# Reading mutations in a minibinder for a Planktothrix calcium-binding protein

The starting design is a 94-residue minibinder that rests its first helix, its fourth strand and nearby loops against a calcium-binding protein from Planktothrix. All structures and outcomes here are computed rather than measured, so real binding may differ.

Target (possibly one domain of the protein): MGSHNVVGNSSDLDQLSGGAGNDLLLANEGENLLCGGDDNDTLYSGQQNDTLNGGAGDDWLFGDLGDDLITGGTGKDYFVIGAGTGFDQITDFRVGEDFLVLAKGLTLNQLTIIQEGTSTLINLGDQPLVRLAGVQANLIISNSFQVLG

Starting binder: DKLYKKRKKYALKKIKEIVKFLKERSEKYGYKFDGKKIELEYYDKDGNFLSSSSFSDDDEEINLPPGVSFIKANFYLEEMGTNPVASLDLEEVQ

Here is the predicted structure of the unmutated complex.
């Protein structure tokens, strides 16, 4: 129905759903499922391996720590990546619409962008950062990136 | 009464926890967050708007209007161009 703000503690498995409205969904620990719903949502999943679904609208998706499974949904979605945030999987990145947002301390020239089967793998040095399912790597150019700050 | 005071403390605690969380993330990710510009909207159990107030991260009190059932806290994330809302259900406080 309305927005919910829940902070998960310890290793609890939490589910958060925003519904309609521009929601702020905050989880901290545990393997969480965050669903933004309609309109422009902001999701922080916290530690551990989480599942994020932005839904409809222009969403901001922060996987924080852990290996997260992230779906932007419809609309212009912003997937924030940074050094040390684990290896995230983005299920539906849409070239020309969605953005990979580089967090403080990460620059585009530090990244290598590799074709992995039908998908794109983005690495920082030897460490995988994010996998873009079903995306051709040659389509991921500087226009796919933004920088916070 | 006791319930009012308990709900008042709950609201203040939750809002400050959210502010602390957002400040920590703003430093980690490198975006700006202004903890001085928070708008609290108060609603009754039927969803009717009762009133609103401004909140700053150094405030020590939130004055609840009569009949409030939940609060929508509006946060301002300037660089992201969004004003996300956190909802606090005071009916969960018994």
């Amino acid at each position: 129905m309305g927005s919910h703000n829940v902070v998960g503690n310890s290793s609890d498995l939490d589910q958060l759903s925003g519904g309609a409205g521009n929601d702020l969904l905050l989880a901290n620990e545990g393997e969480n499922l965050l669903c933004g719903g309609d309109d422009n949502d902001t999701l922080y999943s916290g530690q551990q391996n989480d599942t994020l679904n932005g839904g409809a609208g222009d969403d901001w998706l922060f996987g924080d720590l852990g290996d997260d499974l992230i779906t932007g949904g419809t609309g212009k979605d912003y997937f924030v990546i940074g050094a040390g945030t684990g290896f995230d999987q983005i299920t539906d990145f849409r070239v020309g619409e969605d953005f990979l947002v580089l967090a403080k301390g990460l620059t585009l020239n530090q990244l290598t962008i590799i074709q992995e089967g039908t998908s794109t793998l983005i690495n920082l040095g030897d460490q995988p950062l994010v996998r873009l399912a079903g995306v051709q790597a040659n389509l991921i150019i500087s226009n796919s990136f933004q920088v916070l700050g | 009464d006791k319930l009012y005071k308990k709900r008042k403390k709950y609201a203040l605690k939750k809002i400050k926890e959210i502010v602390k969380f957002l400040k920590e993330r703003s430093e980690k990710y490198g975006y700006k967050f202004d903890g001085k510009k928070i708008e609290l909207e108060y609603y009754d159990k039927d969803g009717n708007f009762l009133s609103s107030s401004s909140f700053s991260d150094d405030d020590e009190e939130i004055n609840l209007p009569p009949g409030v059932s939940f609060i929508k806290a509006n946060f301002y994330l300037e660089e992201m161009g969004t004003n996300p809302v956190a909802s606090l259900d005071l009916e969960e406080v018994q």

The binder's helix lies across the target's L24, L26, Y44 and F62, while its strand meets the target near N5 and N22. Each mutant is compared with the parent, the best design so far.

## Y29→A

The binder's helix residue Y29 packs against the target's F62, V80 and A103 and hydrogen-bonds to D64 and, through its backbone, K104. What happens to binding with Y29→A?

It is predicted to get much weaker, and no reliable pose emerges. Alanine probably leaves the ring's hydrophobic seat empty.

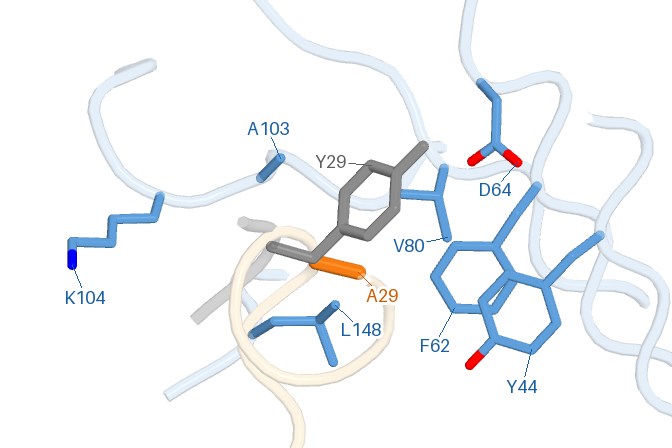
Y29→A overlaid on the parent's pose near the target's F62, D64 and V80, with the old side chain gray, the new one orange and target residues blue. These views use one predicted model apiece and draw its polar contacts as dashes; the text goes by what most predictions agree on, which may be fewer bonds.

## A86→V

The binder's A86, in the fourth strand, touches the target's N5. True or false: A86→V and the parent bind about equally?

True, as modelled, so the parent stays. Valine also reaches the target's L24, and the binder's S87 gains a backbone hydrogen bond to the target's S3, without evident benefit.

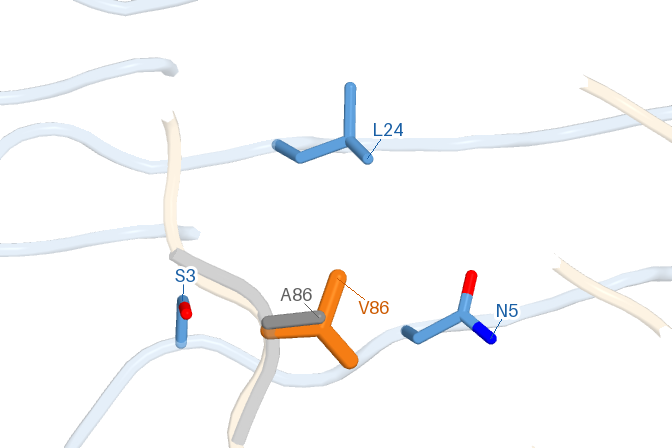
A86→V with the target's S3, N5 and L24.

## V85→I

Next door, the binder's V85 makes backbone hydrogen bonds with the target's N22 and L24. Which way, if any, does V85→I move binding?

Sharply downward in the prediction, with no dependable pose. Isoleucine offers the same backbone groups, so the contacts do not explain this; its extra bulk may disturb the strand pairing.

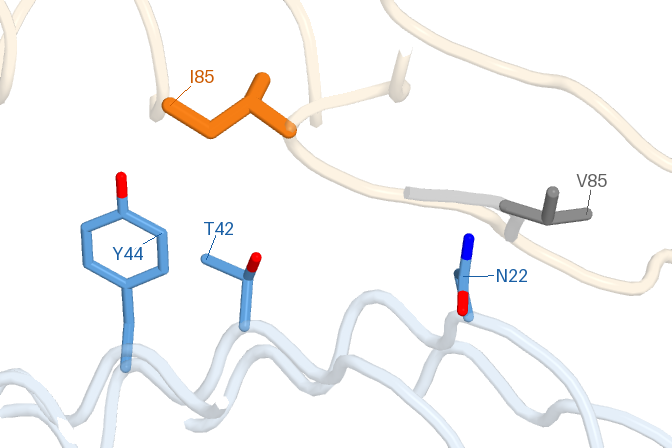
V85→I overlaid on the parent's pose, with the target's N22, T42 and Y44.

## Y31→M

The binder's loop residue Y31 hydrogen-bonds to the target's Y44 and lies against F62 and L148. Can you tell how binding shifts, if at all, with Y31→M?

Predicted binding shifts upward, and this mutant becomes the parent. Methionine gives up the hydrogen bond but adds the target's W60 to F62 and L148, suggesting that a flexible nonpolar chain fits this patch better. The binder's E27 gains a backbone hydrogen bond to the target's K104, while the binder's M80 trades one to W60 for packing on T42.

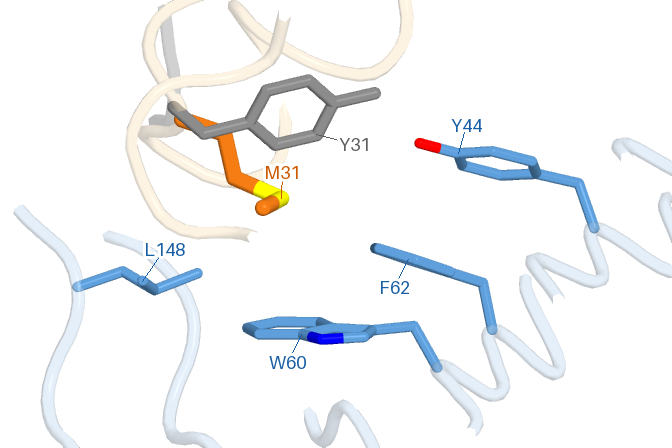
Y31→M with the target's Y44, W60, F62 and L148.

## K28→L

The binder's helix residue K28 grazes the target's L65 and K104. What does K28→L do to binding?

Modelled binding gets weaker, so lysine stays. Leucine only brushes the target's T85, and the binder's V85 stops packing on the target's N22. A largely exposed position may suit a greasy side chain poorly.

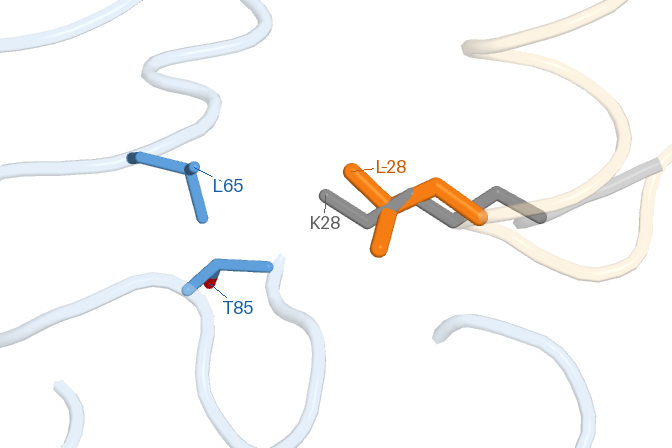
K28→L with the target's L65 and T85.

## T82→Y

The binder's loop residue T82 just skims the target's N22 and N40. Suppose someone claims that T82→Y binds about as well as the parent: is that true?

No, the mutant is predicted to bind better, and it becomes the parent, keeping M31. Tyrosine packs against the target's N22, N40, D41 and W60 and hydrogen-bonds to T42 and the D41 backbone. The binder's E79 also meets W60. A long ring with a polar tip seems to fill space that threonine cannot reach.

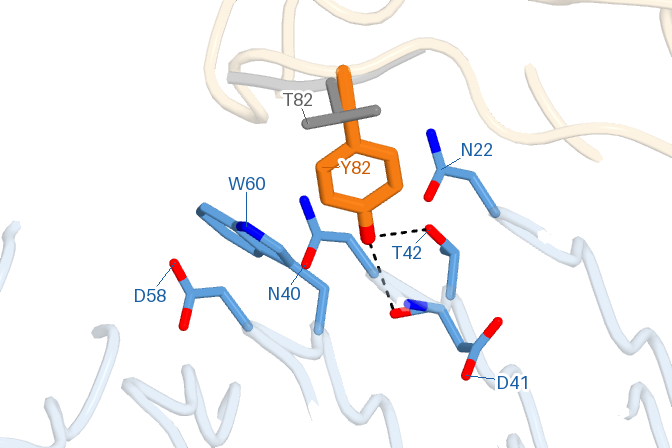
T82→Y with the target's N22, N40, D41, T42 and W60.

## M80→K

In the same loop, the binder's M80 rests on the target's T42, W60 and F62. In which direction, if either, does M80→K take binding?

Computed binding falls steeply. Lysine scarcely reaches the target's W60, and the binder's M31 and E79 lose their hold on it too. A charge probably cannot settle into this hydrophobic cluster.

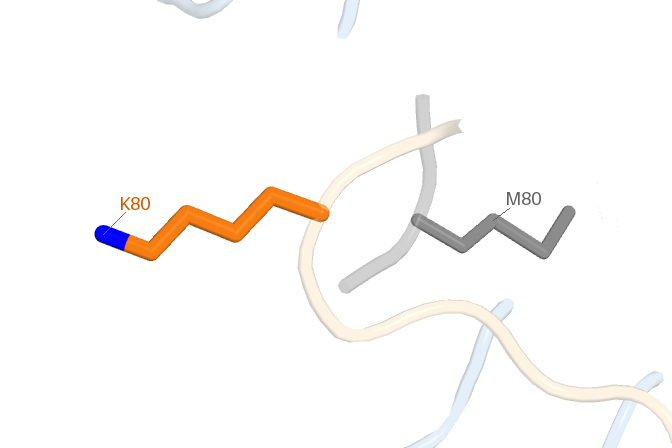
M80→K with the parent overlaid on the mutant's pose, and no target residue close enough to draw.

## Y29→H

The binder's Y29 still sits on the target's F62, V80 and A103, bonded to D64 and K104. How, if at all, does binding shift with Y29→H?

It shifts far downward in the model, which finds no convincing pose. Histidine is aromatic, but likely too short and polar to stand in for tyrosine.

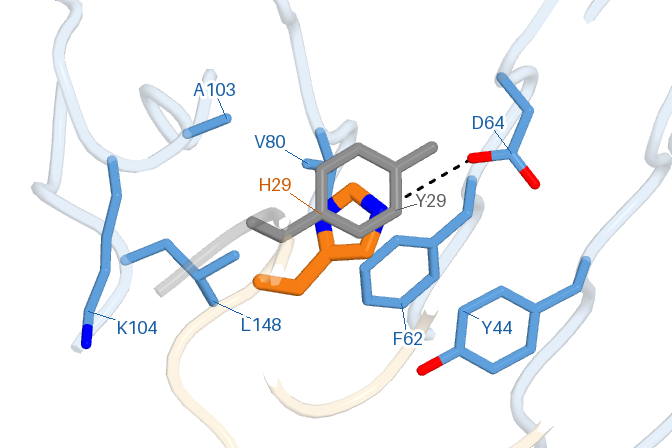
Y29→H with the target's F62, D64, V80 and A103.

## L77→A

The binder's loop residue L77 makes only glancing contact with the target's Y44. What happens to binding if we go with L77→A?

It is expected to weaken. Alanine has no steady target contact, and the binder's E79 leaves the target's W60. Leucine may help shape the loop from within.

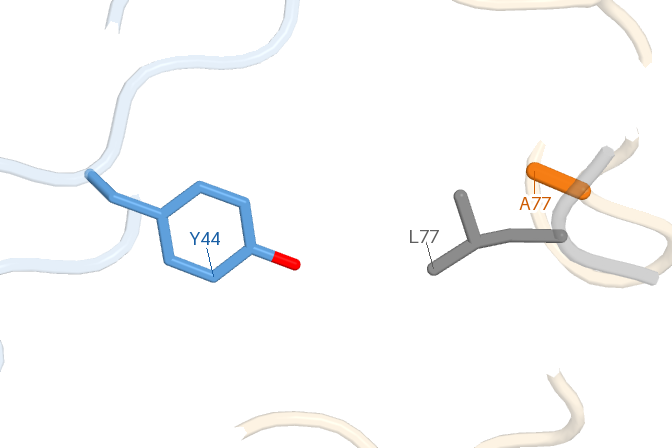
L77→A with the target's Y44.

## L22→H

The binder's helix residue L22 packs against the target's L24 and Y44. True or false: L22→H and the parent bind about equally?

False; the mutant is predicted to bind far worse. Histidine keeps the target's L24 but loses Y44, and the binder's E27 loses its bond to K104. A flat, polar ring seems a poor match for this nonpolar spot.

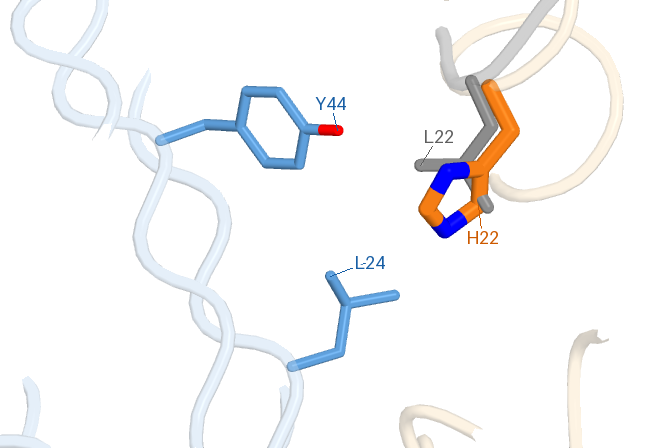
L22→H with the target's L24 and Y44.

## R25→K

The binder's helix residue R25 lies against the target's Y44 and D64, forming a salt bridge with D64. Which way, if any, does binding go with R25→K?

Downward, by prediction. Lysine keeps the salt bridge and the Y44 contact but no longer packs on D64, and a new bridge from the binder's K28 to D64 does not compensate. Arginine's broad, flat tip may matter beyond its charge.

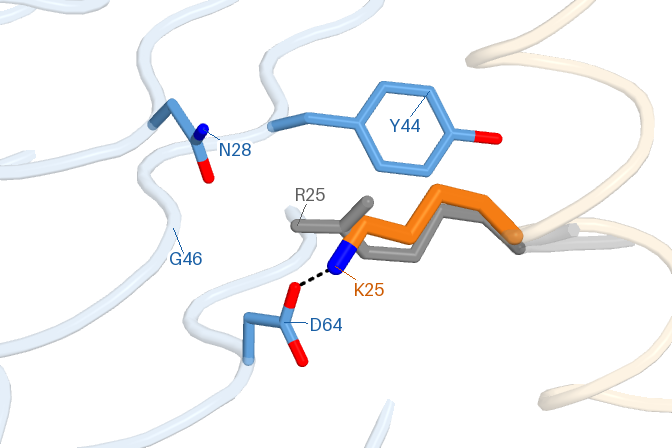
R25→K with the target's N28, Y44 and D64.

## Y82→L

The binder's Y82 touches the target's N22, N40, D41 and W60, with hydrogen bonds to D41 and T42. Can you say whether binding shifts with Y82→L?

Modelled binding drops a long way. Leucine retains only the target's W60, from which the binder's M31 and E79 withdraw. Hydrophobic bulk alone apparently cannot replace tyrosine's reach and hydrogen bonding.

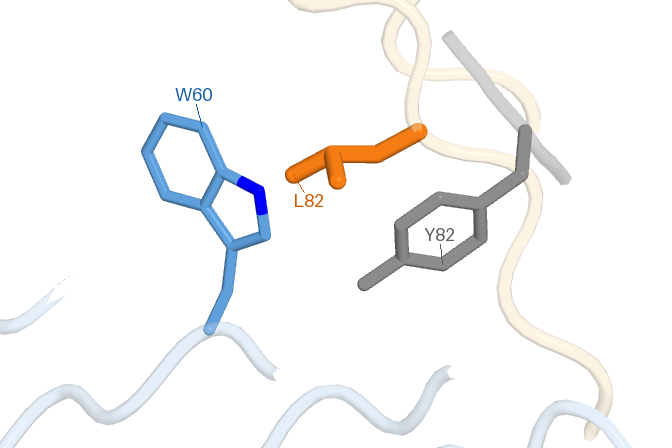
Y82→L near the target's W60, with the parent overlaid on the mutant's pose.

## A86→L

The binder's A86 still touches the target's N5. What happens to binding with A86→L?

Predicted binding is roughly unchanged, so alanine stays. Leucine adds the target's L24 and L26, but as with valine, extra contact brings no clear gain.

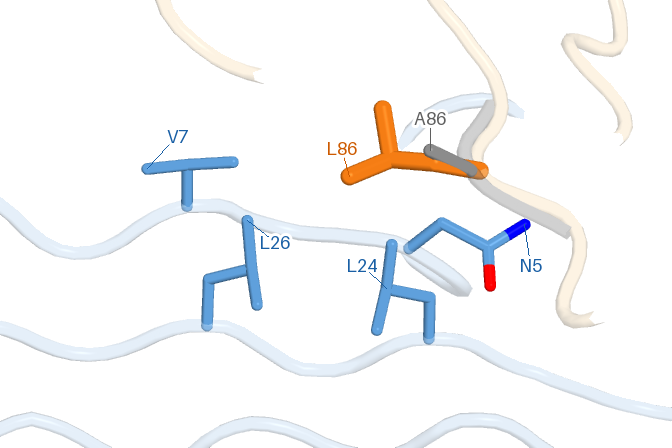
A86→L with the target's N5, L24 and L26.

## K28→S

In the current parent, the binder's K28 brushes the target's L65, T85 and K104. Is it true that K28→S binds about as well?

Yes, in the model, and the parent stays. Serine only grazes the target's K104. Given leucine's result, polarity may count for more here than length or charge.

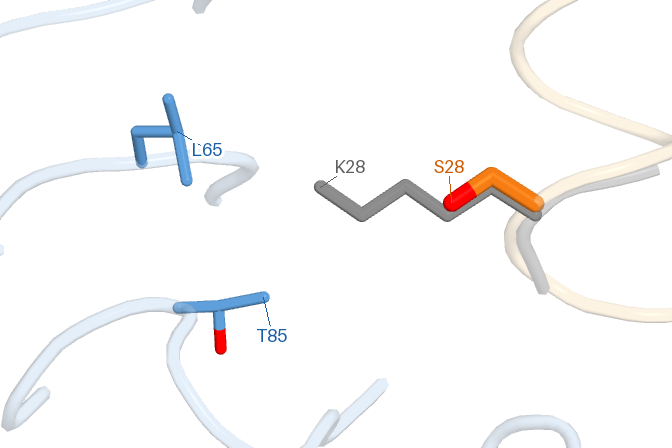
K28→S with the target's L65 and T85.

## Y29→R

The binder's Y29 pairs packing on the target's F62, V80 and A103 with a hydrogen bond to D64. In which direction, if any, does Y29→R move binding?

Strongly downward, as computed, with no trustworthy pose. Arginine could in principle pair with the target's D64, but its charge probably suits the hydrophobic surroundings badly.

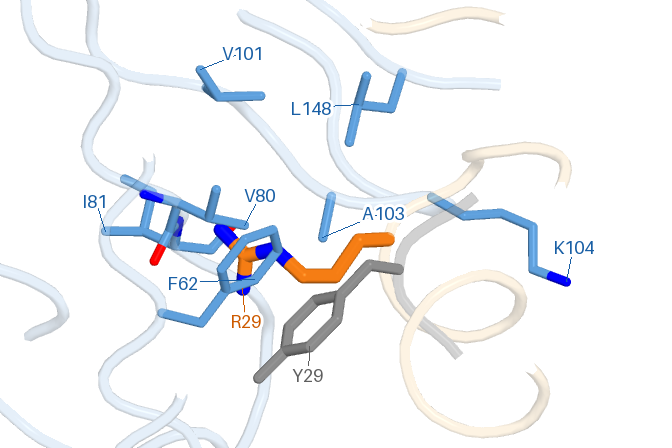
Y29→R overlaid on the parent's pose, with the target's F62, V80, A103 and K104.

## Y29→I

With the binder's Y29 making those same contacts, how does binding shift, if at all, with Y29→I?

Predicted binding shifts far downward. Isoleucine keeps the target's F62 and A103 and the K104 backbone bond, but loses V80 and D64. The binder's R25 also stops packing on D64. The site seems to need both tyrosine's long ring and its hydroxyl.

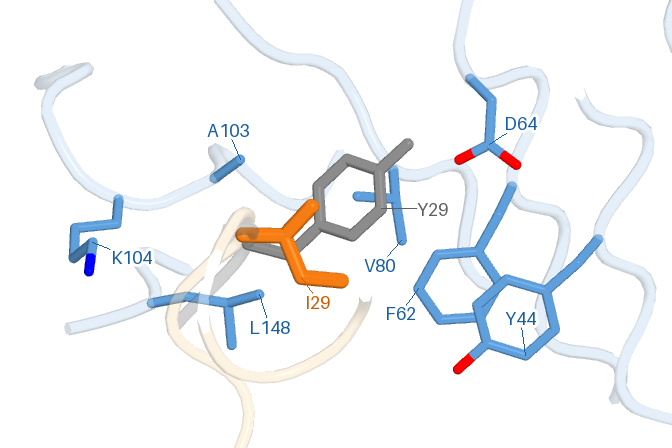
Y29→I with the target's F62, D64, V80 and A103.

## The resulting design

The best design carries Y31→M and T82→Y. It is predicted to bind far better than the start, with a confidently modelled interface.

Final binder: DKLYKKRKKYALKKIKEIVKFLKERSEKYGMKFDGKKIELEYYDKDGNFLSSSSFSDDDEEINLPPGVSFIKANFYLEEMGYNPVASLDLEEVQ

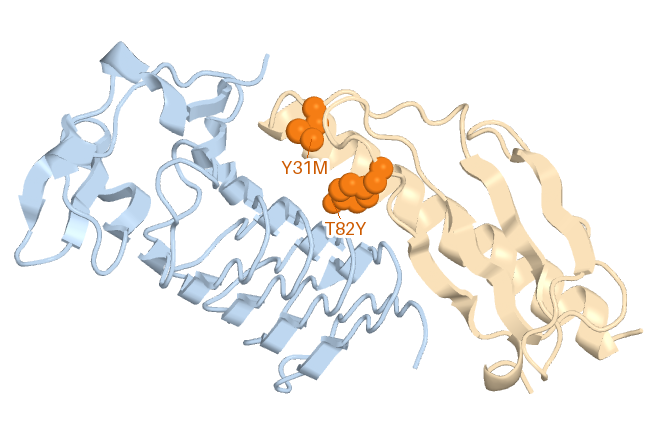
The final complex, target pale blue and binder pale orange, with side chains that differ from the start as orange spheres.

## What this target wants

Along the binder's helix, the predictions favor leucine at 22 against the target's L24 and Y44, arginine at 25 beside D64, and tyrosine at 29 reaching F62, V80, A103 and D64. In the binder's loops, they favor methionines at 31 and 80 on the target's W60 and F62, a supporting leucine at 77, and tyrosine at 82 bonding to D41 and T42. Valine is preferred at binder position 85, where the backbones pair.

Binder position 86 tolerates larger nonpolar residues, and 28 accepts serine. The predictions argue against leucine at 28 or 82, charged or polar replacements in the hydrophobic contacts, and every tested substitute for Y29. Even mild swaps such as V85→I and R25→K are predicted to cost binding.